Substitutions in a minibinder against bacterial 3-dehydroquinate dehydratase

Target sequence: MNKPKVLVLNGPNLNLLGKREPRIYGSETLQDVERRCADAAHALGLALEFRQSNAEHQLIDWLHDAREHVAGVVINPAAYTHTSVAIADALAALGKPIIEVHISNVHRREAFRHHSFVSALADGVICGCGTEGYVFALRRLATLIGGEGAR

Starting minibinder: NEEYKKALKKAKKLYKEAEEEFEYVWDNYDVYNDETARKILFSLVMMAEEAEFKIDQLEEKLQ

Backbone model:
Amino acid sequence: MNKPKVLVLNGPNLNLLGKREPRIYGSETLQDVERRCADAAHALGLALEFRQSNAEHQLIDWLHDAREHVAGVVINPAAYTHTSVAIADALAALGKPIIEVHISNVHRREAFRHHSFVSALADGVICGCGTEGYVFALRRLATLIGGEGAR
Amino acid sequence: NEEYKKALKKAKKLYKEAEEEFEYVWDNYDVYNDETARKILFSLVMMAEEAEFKIDQLEEKLQ
Repeated sequence: MNKPKVLVLNGPNLNLLGKREPRIYGSETLQDVERRCADAAHALGLALEFRQSNAEHQLIDWLHDAREHVAGVVINPAAYTHTSVAIADALAALGKPIIEVHISNVHRREAFRHHSFVSALADGVICGCGTEGYVFALRRLATLIGGEGAR
Repeated sequence: NEEYKKALKKAKKLYKEAEEEFEYVWDNYDVYNDETARKILFSLVMMAEEAEFKIDQLEEKLQ
């Protein structure tokens, strides 16, 4: 029996995590986040795919591919949260559970960060929990994939 | 340091300008149906993020 596979997808500038603005985002790198996600996925009986791109088309292509082989998606869309209908459309076409994650509490920040094309499509939104938010998202996703949680 | 203080003031102004222009575009264009407007919004968010990085670096220097 194959483990359900999940995609953790990361948008622009998250490749610089841990190298910029530690007051806002902490000191962990994206590689540290990937390790946390791998450990969490293993404990949850999930296979993990972890990707990052600054390019809108690449994020879309990965979401299209995910329709065929993943059971759910955790997405931190970064700047595309506020700016991309195309990523929102790809998420709408996914047909699988989606948890949106932000490291900072975007609602405590500037008004432009409150606008989202993604949140209405997500089964949950986790923000302001730091990099632990990815782990929380994976736990919720495991429940949704197993069919035990209310949506 | 006066040069770092001047640079910080400039970075904060740029951040504010990007923020204000984002809201202008959001309020005055059909952002759901206008791809050009959305590309402009993305450029403004990226400008704000770069200004924010400069602010963080400069505030660290001025501690």

All structures and binding outcomes described here were computed, not measured.

The first mutant was F42V + V45I, in the binder's second helix. F42 had rested against target P12, A79, Y80 and T83, and V45 against A79 and F112. The pair was computed to be highly unfavorable, with no reliable binding pose. Valine probably could not fill the space of an aromatic ring, though the larger isoleucine may also have crowded its site.

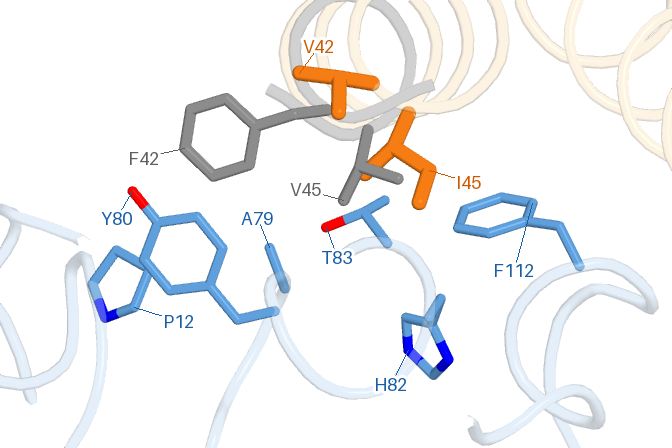
F42V + V45I near target P12, A79, Y80, T83 and F112, with old side chains gray, new ones orange and target residues blue. Here and below, any dashes link polar atoms that lie close in one sampled model; the text follows the consensus of the predictions, so the two can differ.

F22L + F42W changed two aromatic residues, including F22 in the first helix, which had contacted target H82, F112 and H115. The mutant came out far behind in the prediction and could not be placed with confidence. Leucine may have covered too little surface, or tryptophan may have been too bulky.

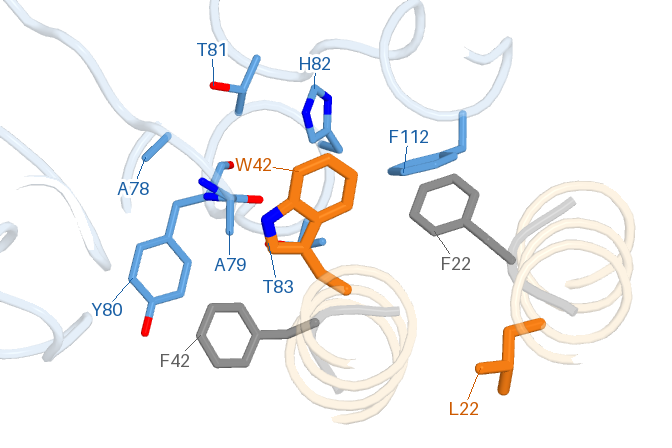
F22L + F42W, overlaid on the baseline pose, near target A79, Y80, H82, T83 and F112.

L41M + Q57E altered the second helix, where L41 had touched target T83 and Q57 had no lasting contact. This combination was computed to be favorable and became the baseline. M41 reached both T83 and F117, while E57 stayed clear of the target. The longer, flexible methionine may have fitted better, although its effect was not tested alone.

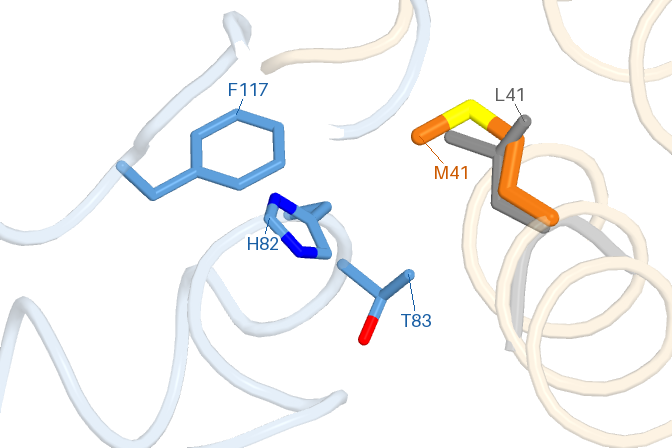
L41M beside target H82, T83 and F117.

E23D + E49D shortened two glutamates. Binder E23 had lain against target A111 and F112, hydrogen bonding to H115 and the F112 backbone, and E49 had hydrogen bonded to N13. The mutant came out ahead in the prediction, and both substitutions were kept. D23 only grazed F112, but D49 formed a salt bridge with R113. Binder Y15 also gained contact with F112, and V45 with H82, while V31 and R38 left F117. The new charge pair plausibly outweighed the lost hydrogen bonds.

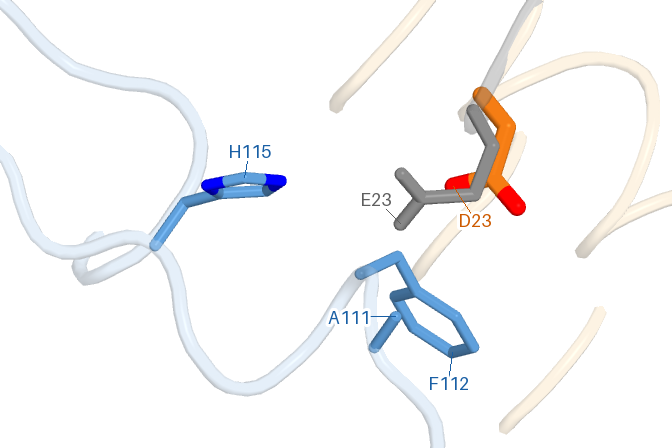
E23D near target A111, F112 and H115.

In E19G + F53N, first-helix E19 had lain against target E110 and F112, and second-helix F53 against R20 and E21. The change was computed to be strongly unfavorable, leaving no dependable pose. Both substitutions removed packing surface, and glycine may also have loosened the helix.

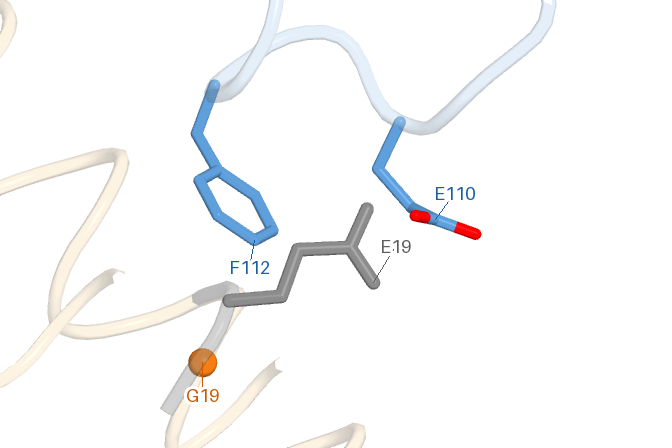
E19G, overlaid on the baseline pose, near target E110 and F112.

Y15F + E52L removed two polar groups. Binder Y15 had hydrogen bonded to target E110 and R113 and touched F112, while E52 had paired with R109 and R113, touched I24 and sat near the like-charged E21. In the prediction the mutant fell far behind, with no trustworthy pose. Losing the hydroxyl and the carboxylate probably left charged target groups without partners.

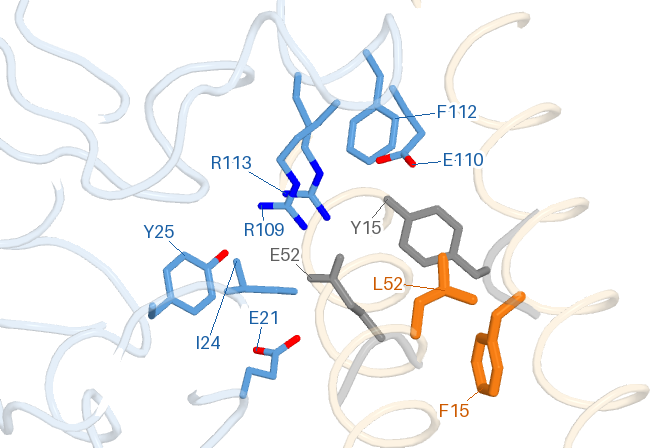
Y15F + E52L, overlaid on the baseline pose, near target I24, R109, E110, F112 and R113.

R38K + F53H came next, at binder positions that had contacted target V85 and the R20 and E21 pair, respectively. It was computed to be very unfavorable, and its placement was uncertain. Since lysine preserved the charge at 38, the smaller, more polar ring at 53 seemed the likelier cause.

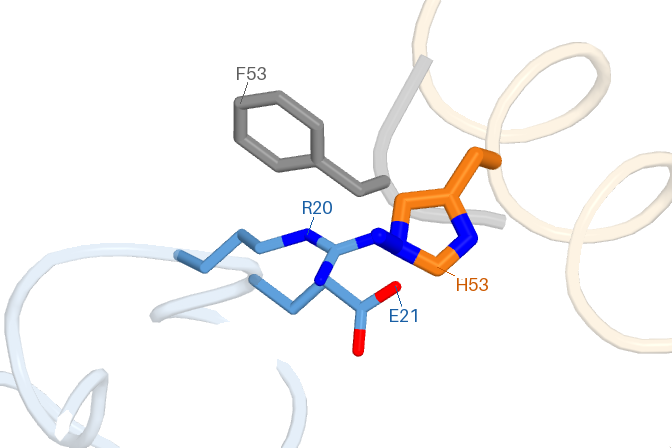
F53H beside target R20 and E21.

R38Q + D56F replaced two charged residues in the second helix. R38 had touched target V85, and D56 had touched E21 and formed a salt bridge with R23. The prediction put this mutant ahead, making it the baseline. Q38 still met V85, whereas F56 found no stable partner. The contacts did not explain the gain, but they suggested that this salt bridge was dispensable.

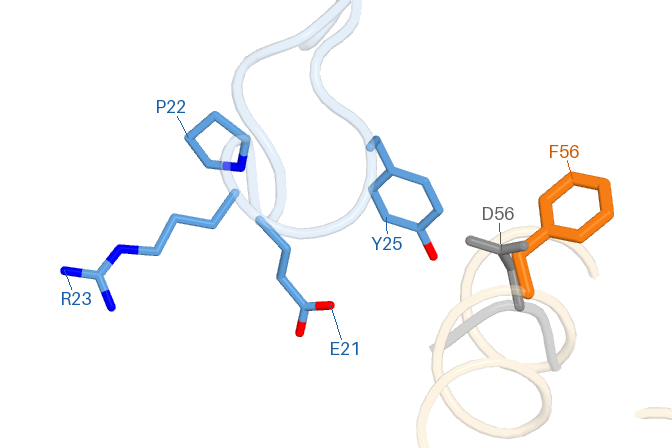
D56F near target E21, P22, R23 and Y25.

E52Q + E60M neutralized two binder glutamates. In this baseline E52 had a salt bridge with target R109, and E60 had no persistent contact. The pair was computed to be unfavorable. Q52 hydrogen bonded to R109 and touched I24, M60 brushed target R23, and F56 met P22. These contacts apparently did not compensate for losing the charge pair.

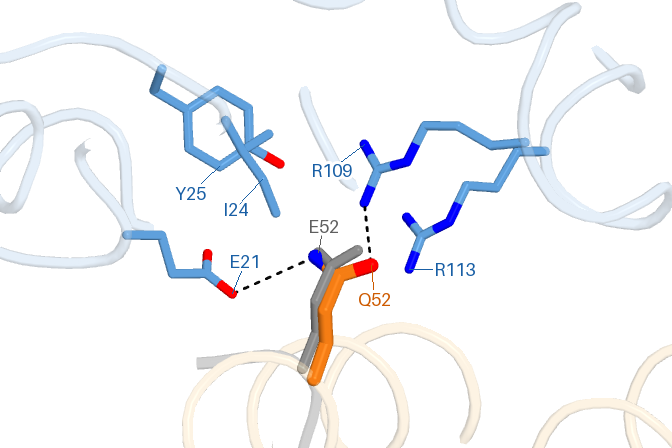
E52Q near target I24, R109 and R113.

D23G + Y32Q changed first-helix D23, which had only skimmed target F112, and Y32 in the binder's loop, which had rested on F117. It came out behind in the prediction. G23 made no regular contact, and Q32 still reached F117. An amide may have been a poorer partner for that ring than tyrosine, or glycine may have destabilized the helix.

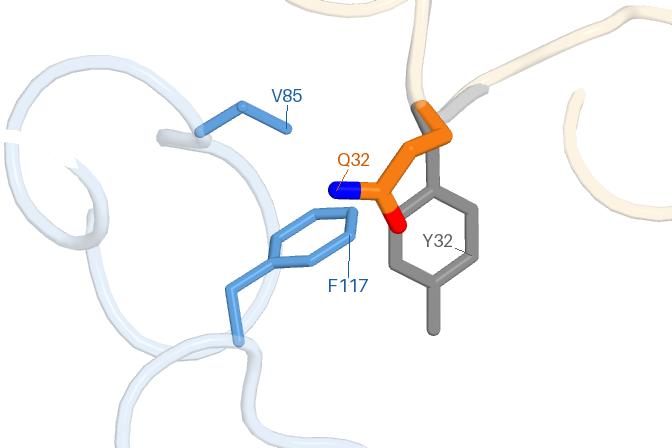
Y32Q near target V85 and F117.

E19A + M41L trimmed binder E19, which had spanned target E110 and F112, and restored leucine at 41, where methionine now touched only T83. The computed effect was unfavorable. A19 kept F112 but lost E110, and L41 retained T83. Reduced coverage at 19 could account for this, as could undoing the earlier methionine substitution.

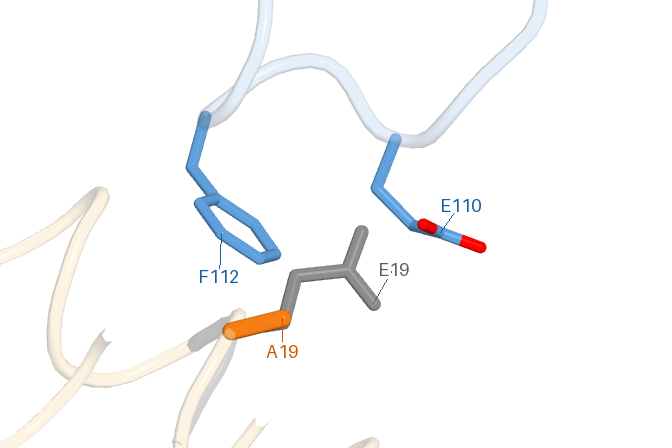
E19A beside target E110 and F112.

In W26M + M46T, first-helix W26 had covered target H115 and F117, and second-helix M46 had touched P12. This mutant came out far behind in the prediction. M26 held only H115 and T46 lost P12, although M41 reached F117 and F56 reached target P22. The smaller side chains probably left hydrophobic surface uncovered at both sites.

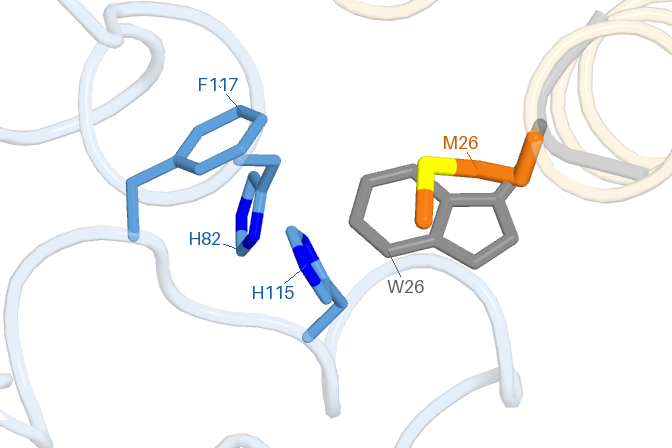
W26M near target H82, H115 and F117.

E52W + F53N altered adjacent binder residues that had paired with target R109 and leaned on R20, respectively. It was computed to be highly unfavorable, and no convincing pose emerged. The result fitted the earlier suggestions that 52 needed a negative charge and 53 a nonpolar ring.

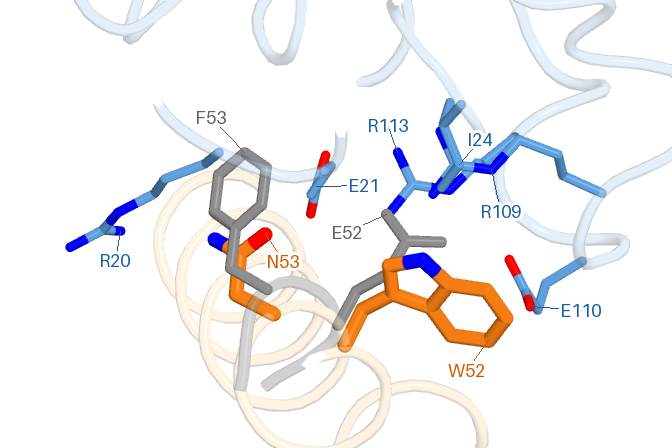
E52W + F53N near target R20, E21, I24 and R109.

Y15S + V45A shrank two binder residues. Y15 had hydrogen bonded to target E110 and R113 and touched F112, while V45 had sat against A79, H82 and F112. The prediction placed the mutant far behind. S15 lost contact and A45 kept only F112. Binder F22 gained T83 and A48 gained F112, but E52 approached the like-charged E110. Serine's hydroxyl presumably could not reach as far as tyrosine's, and alanine probably underfilled its site.

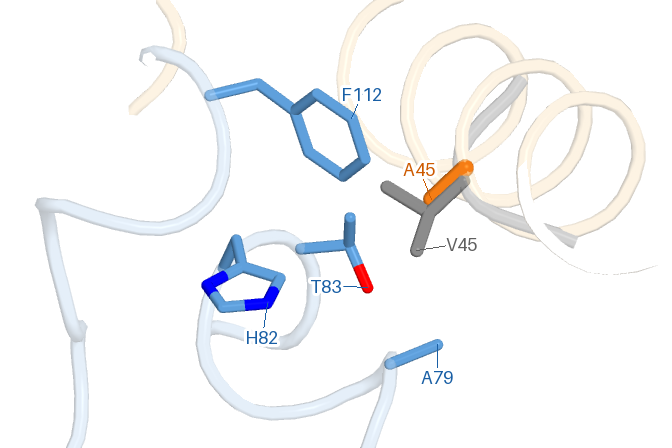
V45A near target A79, H82, T83 and F112.

E19S + D49E changed binder E19, which had contacted target E110 and F112, and D49, which had paired with R113. This was computed to be unfavorable. S19 touched only F112, and E49 returned to hydrogen bonding with N13. Among other shifts, Y15 left F112 and E52 moved near E110. The shorter aspartate seemed better placed for R113, though serine may have shared the cost.

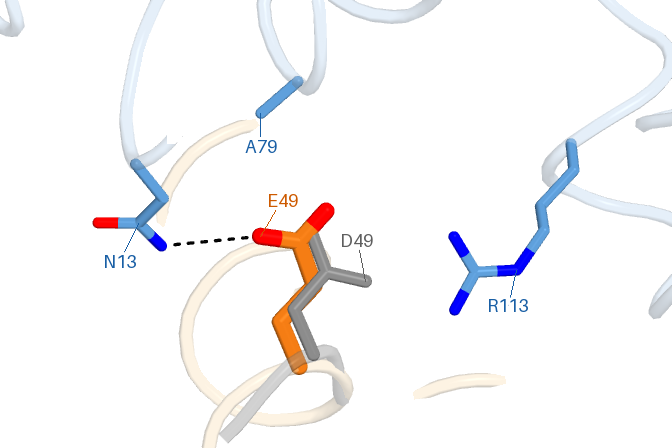
D49E near target N13, A79 and R113.

E19R + Y32Q reversed the charge of binder E19, which had lain on target E110 and F112, and replaced the loop tyrosine against F117. The mutant came out behind in the prediction. Both new residues kept those contacts, but Y15 lost its F112 contact and its hydrogen bond to R113. Arginine may have disturbed Y15, one helical turn away, or glutamine may again have suited F117 poorly.

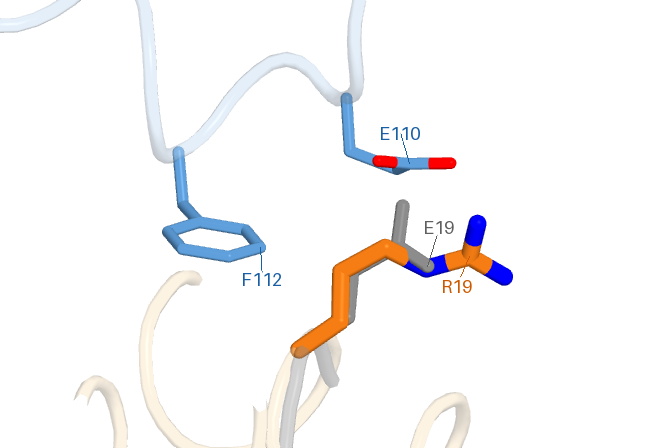
E19R beside target E110 and F112.

The best design carried E23D + R38Q + L41M + E49D + D56F + Q57E. It came out far ahead of the start in the prediction, with a confidently modelled interface.

Final minibinder: NEEYKKALKKAKKLYKEAEEEFDYVWDNYDVYNDETAQKIMFSLVMMADEAEFKIFELEEKLQ

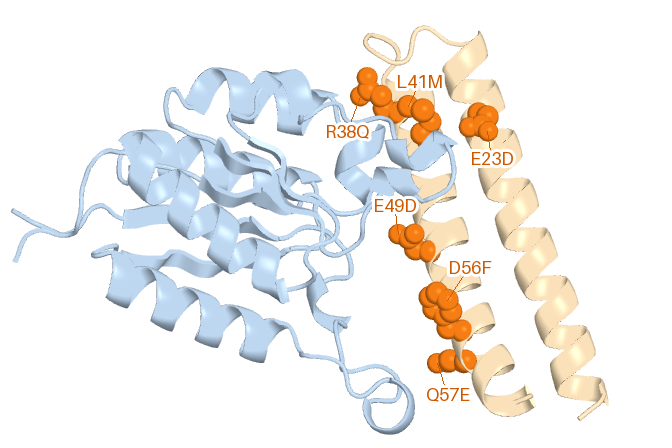
The final complex, with the target pale blue, the binder pale orange and substituted side chains as orange spheres.

The predictions favor a binder with a hydrophobic, largely aromatic core: F42 against target P12, A79, Y80 and T83, F22 against H82, F112 and H115, and W26 and Y32 against F117. Valine at 45 and methionines at 41 and 46 complete that surface. Around it, they favor acidic residues facing the target's arginines, with D49 at R113, E52 at R109 and the untested E50 at R20, where F53 also rests. Position 15 appears to need tyrosine's reach and hydroxyl for E110 and R113, supported by glutamate at 19.

The predictions argue against shrinking the aromatic residues, resizing 42 or 45, neutralizing 52, making 53 polar or putting glycine in the first helix. Positions 23, 38 and 56 accepted change, even at the cost of polar contacts. Because substitutions always came in pairs, each single-position preference remains an inference.